Side-chain replacements in a minibinder against the ferric uptake regulation protein

The starting design was an 87-residue minibinder that rested a long loop and its fourth helix against the strands and an adjoining helix of the ferric uptake regulation protein from Rhizobiaceae. All structures here were modeled, so every effect on binding is a prediction and not a measurement.

Target sequence: MSEDRFPLRPDSLWYDAMRDRYGDAVPAIDHLQIRRGLQAIVEGLFDKLVDVDRFHACRVHGIVTRSAGFVVIDARFSDGATAADKRMCNRFLEHIHERLAESCEHCGKPGEIVAKAGLEALLDDPDAILGDRLLCTECYESWSGRDD

Starting binder sequence: MLKEKIREILYLMDIGDKESASDLVEEVARENPVPDPDSEDVPATGYGGGLYTVEQVEELSKAYRKSGDKKALRKLKRHLIYLRDRQ

Predicted starting complex, target first:
Amino acid sequence: MSEDRFPLRPDSLWYDAMRDRYGDAVPAIDHLQIRRGLQAIVEGLFDKLVDVDRFHACRVHGIVTRSAGFVVIDARFSDGATAADKRMCNRFLEHIHERLAESCEHCGKPGEIVAKAGLEALLDDPDAILGDRLLCTECYESWSGRDD
Amino acid sequence: MLKEKIREILYLMDIGDKESASDLVEEVARENPVPDPDSEDVPATGYGGGLYTVEQVEELSKAYRKSGDKKALRKLKRHLIYLRDRQ
């Protein structure tokens, strides 16, 4: 029962791939606090941001999980951003927030259940104080069953 | 002041006091309006995707007050955190 199956940190292999693909658009790994199921959504975000040379004014400085389905994206506009650029970027970011809020943090399928961290989980993962996690039914059953 | 009021609203949301939270989030939105995105006054920096106009906050607040709409609640919390963090 020792390892947290859904760590609130990207593995270095995924992060290195993000850096290779998106370059300096990717924030430092210490500013990424997401579970593995959300990685594909984050990849889609950076696909758009790199292609956003049309928005050019939107930089992501961090992506941090606050609670189950509640991920904060620290996106900042540069001085050169037009109102139209900001509207376009904000609309896209709203879509990304909605996807993050509805997706299983382990596998990326639709999230259905808020799994409470509980005291035992907090002892194994101090970052579980950030709160509960959103899981699909399949991942919730695997997590709560714990191979007992 | 604003940070303290936002902390109070987030607490009320956490304990499920929808009526009090809704009243205060609308008050904060009216006191700290986000510019119309079609306006030239849109801030040069900020947290994109997390801020709503007063009208949007009032609509989300109504949905949250009426039914505890979880999507509305998440958007209201996001608005408050981004507003707080811009200060």
């Amino acid at each position: 029962m020792s390892e947290d199956r859904f760590p609130l940190r990207p593995d270095s292999l995924w992060y290195d791939a993000m850096r290779d693909r998106y370059g300096d658009a990717v924030p430092a790994i210490d500013h990424l606090q997401i579970r593995r199921g959300l990685q594909a959504i984050v990849e889609g975000l950076f696909d758009k941001l790199v292609d956003v040379d049309r928005f050019h004014a939107c930089r992501v400085h961090g992506i941090v999980t606050r609670s189950a389905g509640f991920v904060v994206i620290d996106a900042r506009f540069s001085d050169g951003a037009t109102a139209a650029d900001k509207r376009m970027c904000n609309r896209f970011l709203e879509h990304i927030h909605e996807r993050l809020a509805e997706s299983c943090e382990h596998c990326g399928k639709p999230g259905e259940i808020v799994a409470k961290a509980g005291l035992e989980a907090l002892l194994d993962d101090p970052d579980a104080i950030l709160g509960d996690r959103l899981l699909c039914t399949e991942c919730y059953e695997s997590w709560s069953g714990r191979d007992d | 002041m604003l940070k303290e009021k936002i902390r109070e609203i987030l607490y009320l949301m956490d304990i499920g006091d929808k009526e009090s939270a809704s009243d205060l989030v609308e008050e904060v939105a009216r006191e700290n309006p986000v510019p119309d995105p079609d306006s030239e006054d849109v801030p040069a920096t900020g947290y994109g995707g997390g801020l709503y106009t007063v009208e949007q906050v009032e609509e989300l607040s109504k949905a949250y007050r009426k039914s505890g709409d979880k999507k509305a609640l998440r958007k209201l919390k996001r608005h408050l955190i981004y507003l707080r963090d811009r200060q």

In the binder's loop, Asp38 formed a salt bridge with target Arg87, while Gly48, Gly49 and Tyr52 hydrogen-bonded to target Ala75, Asn90 and Glu94, respectively. On the fourth helix, Lys71 and Lys75 paired with target Glu98 and Glu94, and Lys77, Arg78 and Ile81 gathered around target Phe70. Binder Tyr82 lay against target Val72 and His97.

The first variant combined R7K, T45N, G48A and K75R. Binder Arg7 had no lasting contact, Thr45 grazed target Phe77, Gly48 bonded to the backbone of target Ala75, and Lys75 paired with target Glu94. Put simply, the set was predicted to make the binder stick more tightly, and this variant became the template, the design on which further replacements were made. Ala48 packed against target Ala75, Arg76 and Phe77, and both Arg75 and Arg78 gained salt bridges to target Glu98. Lys7 and Asn45 made only light contact. The added methyl group and the broader reach of arginine may both have helped, but neither was tested alone.

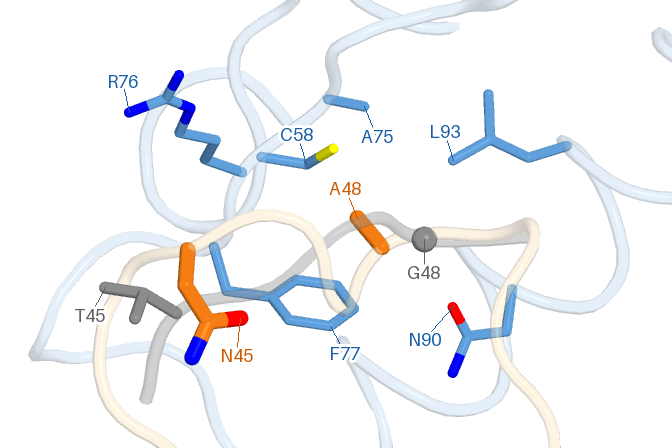
G48A and T45N are shown near target Ala75, Arg76 and Phe77, with old side chains gray, new ones orange and target residues blue. Dashes in these pictures mark polar contacts in a single prediction; only those that persist from model to model count as bonds in the text.

The next variant carried D38Q, V42E, K71H and R75K. In the template, Asp38 paired with target Arg87 and Arg75 with target Glu94 and Glu98, while Val42 brushed target Lys86 and Lys71 brushed target Glu98 and Glu102. Taken together, the replacements appeared to disfavor binding in the model. The variant could not be placed reliably on the target, so disrupted charge pairing was only a plausible cause.

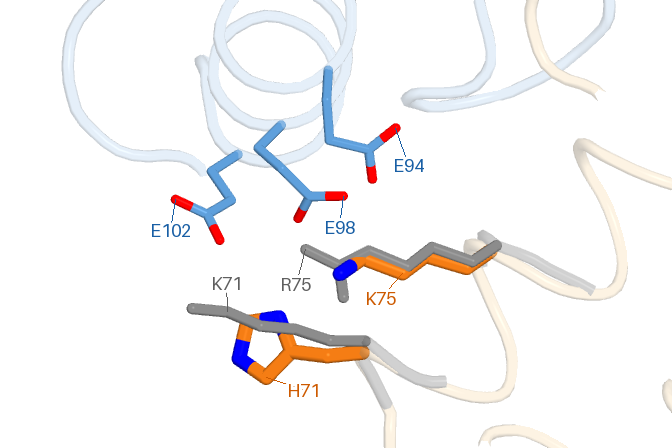
R75K and K71H are overlaid on the template's pose beside target Glu94, Glu98 and Glu102.

A44Y enlarged a loop alanine that lightly touched target Asp79. What it did to predicted binding was weaken it. The tyrosine packed against target Phe77 and hydrogen-bonded to the backbone of target Ala75, but the binder shifted. Accommodating the ring probably cost more than its contacts repaid.

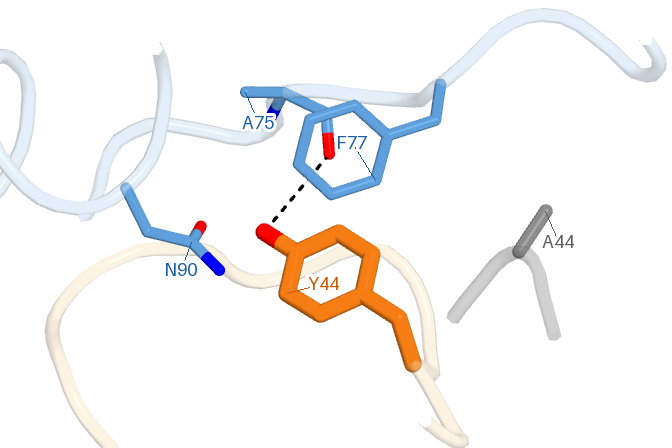
A44Y is shown with target Ala75, Phe77 and Asn90, with the template laid onto the variant's pose.

D38Q and A48M altered the binder's aspartate paired with target Arg87 and its alanine nestled against target Ala75, Arg76 and Phe77. In short, the pair was expected to make the binder hold less tightly. No dependable pose emerged, and either the lost charge or the added bulk could have been responsible.

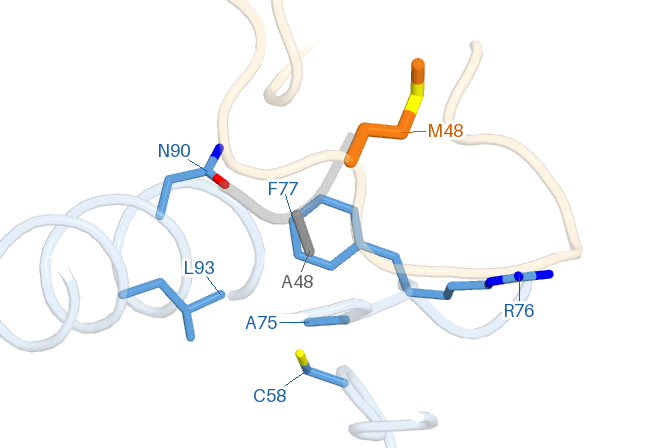
A48M is overlaid on the template's pose among target Cys58, Ala75, Phe77, Asn90 and Leu93.

K77D reversed the charge of a fourth-helix lysine that skimmed target Phe70. Taken on its own, it appeared to disfavor modeled binding strongly. The binder's position became uncertain. A short carboxylate would be a poor neighbor for an aromatic ring, and it might also have been repelled by the target's nearby glutamates.

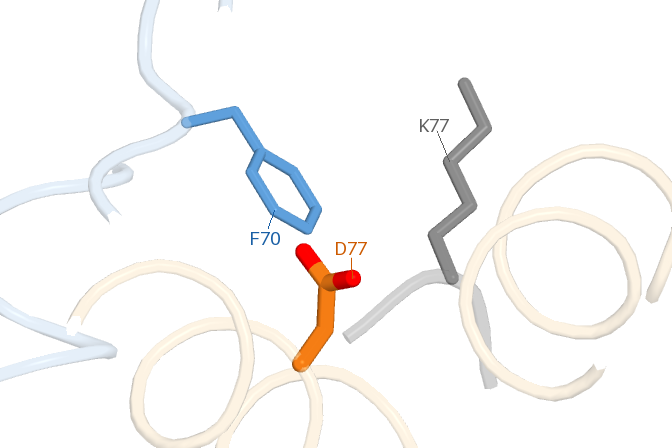
K77D is overlaid on the template's pose next to target Phe70.

N45M replaced a loop asparagine in light contact with target Arg76 and Phe77. Its computed effect on binding was to weaken it. Methionine merely grazed the same residues and target Ala75, so the contacts did not explain the loss.

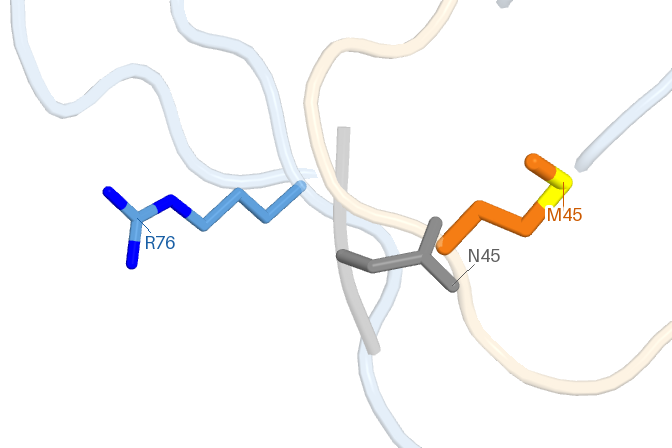
N45M is shown beside target Arg76.

Another variant combined K7Y, N45R, R74K and R78P. Binder Lys7 and Asn45 made only glancing contacts, whereas Arg74 paired with target Glu98 and Glu102, and Arg78 paired with target Glu94 and Glu98 while lying against Phe70 and His97. Put simply, the set was predicted to make the binder stick far less tightly. No trustworthy pose was found. Proline removed a charge and probably distorted the fourth helix, although its share of the loss could not be separated.

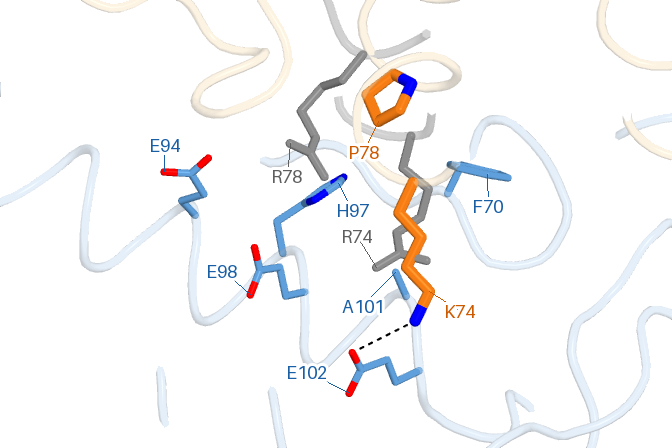
R78P and R74K are shown with target Phe70, Glu94, His97, Glu98 and Glu102.

A48M was then made singly, at the binder alanine that fitted against target Ala75, Arg76 and Phe77. On its own, it appeared to disfavor binding greatly in the model. The variant had no settled pose, and the likeliest reading was that a space suited to a methyl group could not hold methionine. Why the loss had been milder alongside D38Q was unclear.

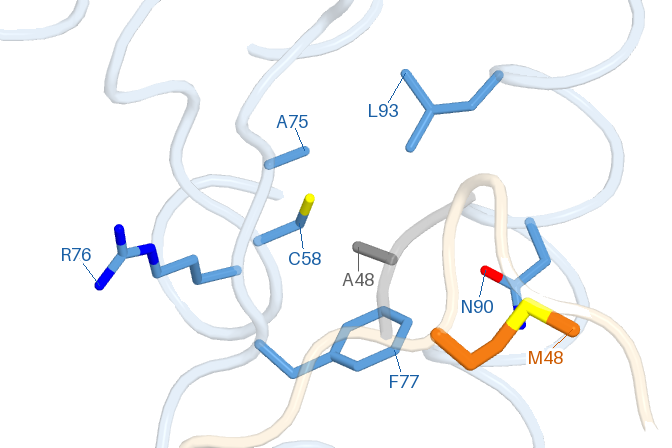
A48M is superimposed on the template's pose near target Ala75, Arg76, Phe77 and Leu93.

A48V and R74N changed that same alanine and the binder arginine that bridged target Glu98 and Glu102. What the pair did to predicted binding was reduce it. The new contacts could not be assigned with confidence. Branched valine may have crowded the target strand, and short, neutral asparagine could not have kept the salt bridges.

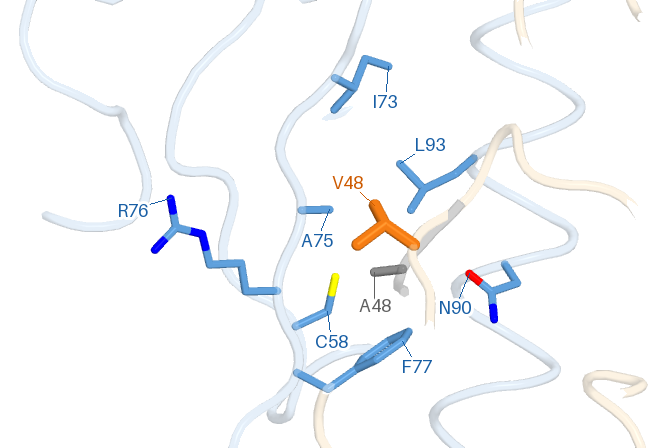
A48V is shown among target Cys58, Ile73, Ala75, Phe77 and Leu93.

K71Q and R75E replaced a binder lysine that brushed target Glu98 and Glu102 and an arginine that paired with target Glu94 and Glu98. In plain terms, the binder was expected to hold much more loosely. No reliable arrangement was obtained. Removing positive charge and setting a glutamate opposite the target's glutamates probably turned attraction into repulsion.

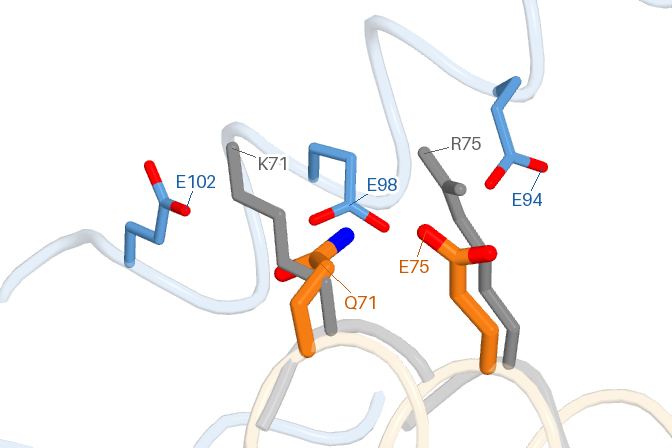
R75E and K71Q are overlaid on the template's pose opposite target Glu94, Glu98 and Glu102.

S22N and K77I changed a second-helix serine with no steady target contact and the binder lysine that skimmed target Phe70. Taken as a pair, they appeared to favor modeled binding strongly, and this variant became the template. Ile77 packed against target Phe70, while Asn22 found no lasting partner. Binder Arg74 took over from Arg78 against the same ring, Tyr52 packed against target Glu94, and Arg84 bonded to the backbone of target Pro126. The contacts pointed to isoleucine as a better nonpolar partner for the ring, consistent with the aspartate result, although K77I was not isolated.

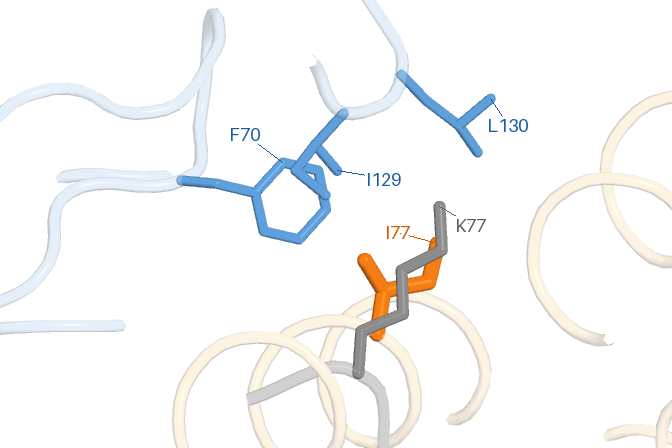
K77I is shown with target Phe70, Ile129 and Leu130.

The following variant carried N45R, G46P, A48R and K70E. In the new template, Asn45 and Gly46 made backbone hydrogen bonds with target Phe77, Ala48 did so with target Ala75, and Lys70 had no regular partner. What these replacements did to computed binding was weaken it sharply. The pose was left undetermined. Proline lacks a backbone amide hydrogen and arginine is far larger than alanine, so the loop may no longer have fitted along the target strand.

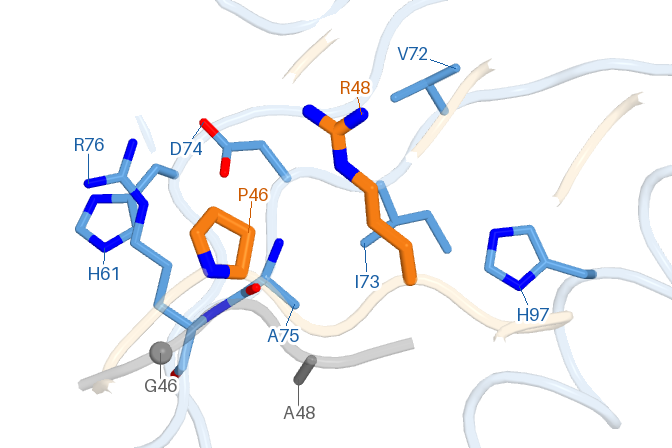
A48R and G46P are overlaid on the template's pose near target Ile73, Asp74, Ala75 and Arg76.

P43I replaced a loop proline that had no persistent contact with the target. Put simply, it was predicted to make the binder stick much less tightly. There was no dependable pose to explain this. Proline restricts the backbone, and it may have held the neighboring loop residues in a shape suited to the target.

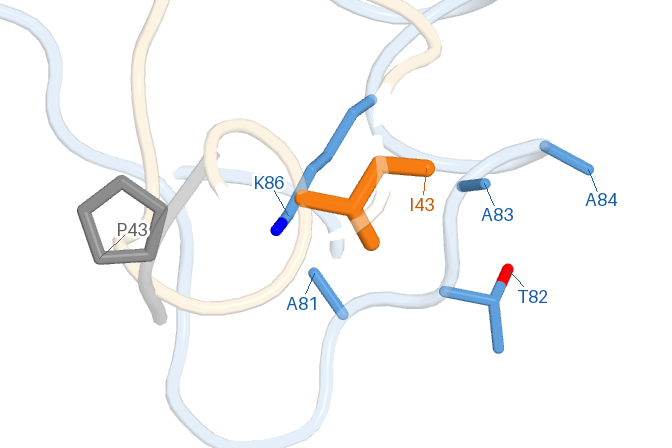
P43I is overlaid on the template's pose near target Ala81, Thr82, Ala83 and Lys86.

K7Y, A44M, R74V and Y82E came next. Binder Lys7 and Ala44 grazed target Pro126 and Asp79, respectively, and Arg74 engaged target Phe70, Ala101, Glu98 and Glu102. Binder Tyr82 lay against target Val72, Ile73 and His97, hydrogen-bonding to the histidine and the isoleucine backbone. As a group, the replacements appeared to disfavor binding heavily in the model. No clear placement emerged, but losing the well-connected arginine and tyrosine was the likeliest cause.

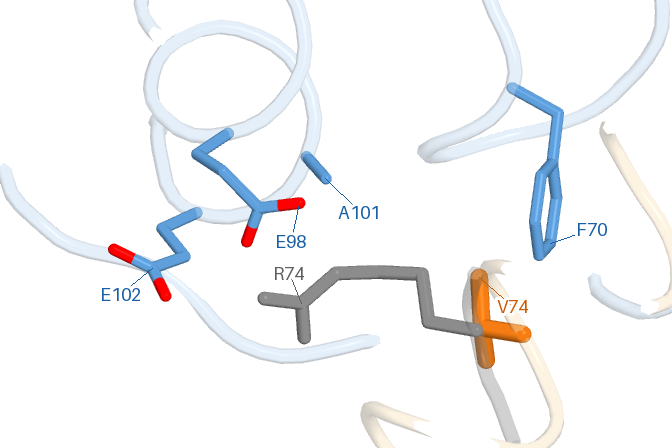
R74V is overlaid on the template's pose with target Phe70, Glu98, Ala101 and Glu102.

G46P and Y82F altered the loop glycine bonded to target Phe77 and the binder tyrosine bonded to target Ile73 and His97. Their predicted effect was to weaken binding greatly. Phe82 still packed against target Val72 and His97 but, lacking a hydroxyl, lost the hydrogen bonds. Pro46 only brushed target Ile73 and Asp74. Binder Asn45 lost its backbone bond and Val42 its packing with target Phe77, and Arg74 lost its salt bridge to target Glu98. Both loop and helix seemed to suffer, so neither replacement could be blamed alone.

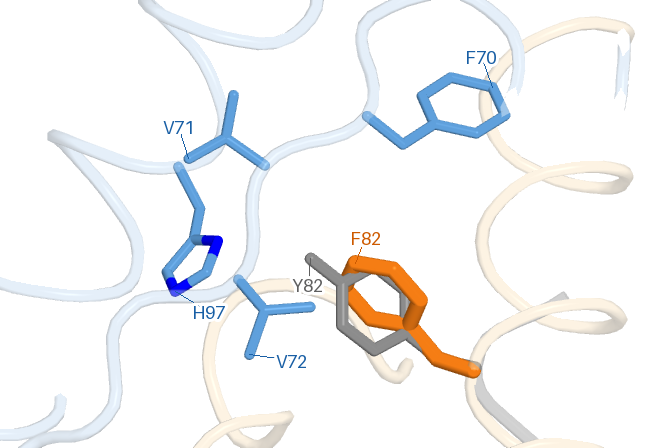
Y82F is shown with target Phe70, Val71, Val72 and His97, with the template laid onto the variant's pose.

M13Y replaced a first-helix methionine that had no sustained target contact. Taken on its own, it appeared to favor binding in the model, and the variant became the template. Tyr13 lightly touched target Ile129, while binder Arg84 lost its hydrogen bond to target Pro126. The ring may have covered some nonpolar surface at the rim, though so faint a contact explained little.

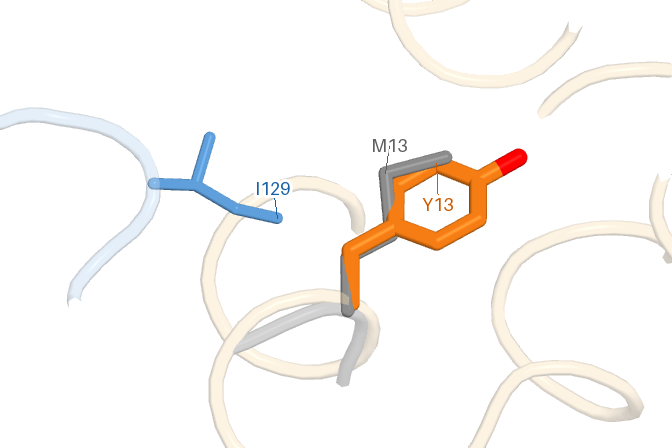
M13Y is shown beside target Ile129.

V42L and R84I changed a loop valine resting on target Phe77 and Lys86 and a binder arginine close to the like-charged target Arg66. What they did to predicted binding was weaken it. Ile84 packed against target Pro126 and Asp127, and the first helix gained contacts. However, Leu42 kept only target Lys86, Asn45 lost its backbone bond to target Phe77, and Arg74 lost its salt bridge to target Glu102. Gains at the rim apparently failed to offset losses at the center.

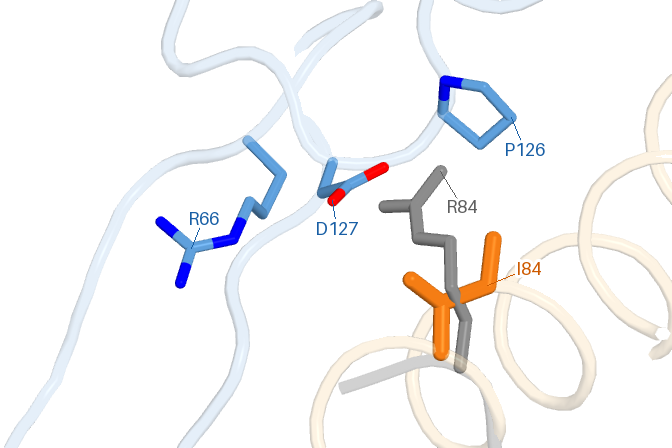
R84I is shown with target Arg66, Pro126 and Asp127.

A further variant combined A44R, G49R, Y52Q and R74I. Binder Ala44 grazed target Asp79, Gly49 and Tyr52 hydrogen-bonded to target Asn90 and Glu94, and Arg74 engaged target Phe70, Glu98 and Glu102. In short, the binder was expected to stick far less tightly. It could not be positioned with confidence, and crowding in the loop and loss of the salt bridges were both plausible causes.

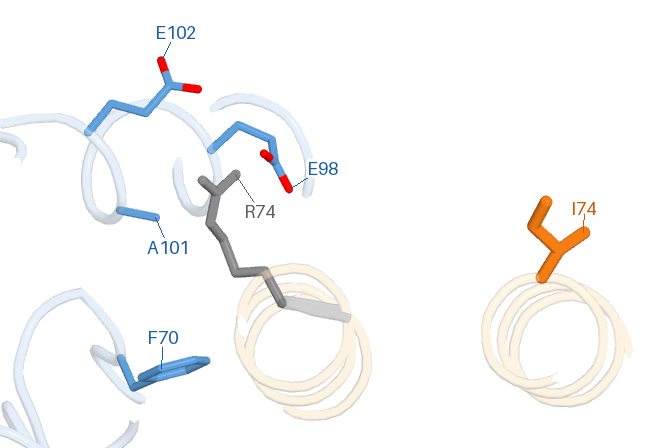
R74I is overlaid on the template's pose with target Phe70, Glu98, Ala101 and Glu102.

The best design was therefore the template carrying R7K, M13Y, S22N, T45N, G48A, K75R and K77I. It was predicted to bind far better than the starting design, through a confidently modeled interface.

Final binder sequence: MLKEKIKEILYLYDIGDKESANDLVEEVARENPVPDPDSEDVPANGYAGGLYTVEQVEELSKAYRKSGDKKALRRLIRHLIYLRDRQ

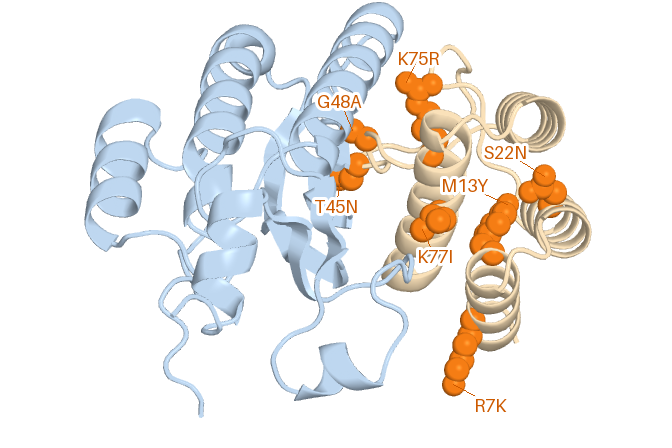
The whole final complex is shown with the target pale blue, the binder pale orange and the side chains that differ from the start as orange spheres.

Overall, the predictions favored a binder whose loop paired backbone to backbone with target Ala75 and Phe77, using Asn45, Gly46 and a small Ala48, with Val42 and Pro43 leading in and Gly49 and Tyr52 reaching the target helix. On the fourth helix they favored arginines at 74, 75 and 78 facing target Glu94, Glu98 and Glu102, nonpolar side chains at 77 and 81 against target Phe70, and a tyrosine at 82 that could both pack and hydrogen-bond beside target His97. Tyrosine was also preferred at binder position 13. Single replacements argued against bulk at binder positions 44 and 48, methionine at 45, aspartate at 77 and exchanging Pro43 for isoleucine. Combined replacements argued, less directly, against proline at 46 or 78, removing the Tyr82 hydroxyl, and stripping positive charge from the helix that faced the target's glutamates.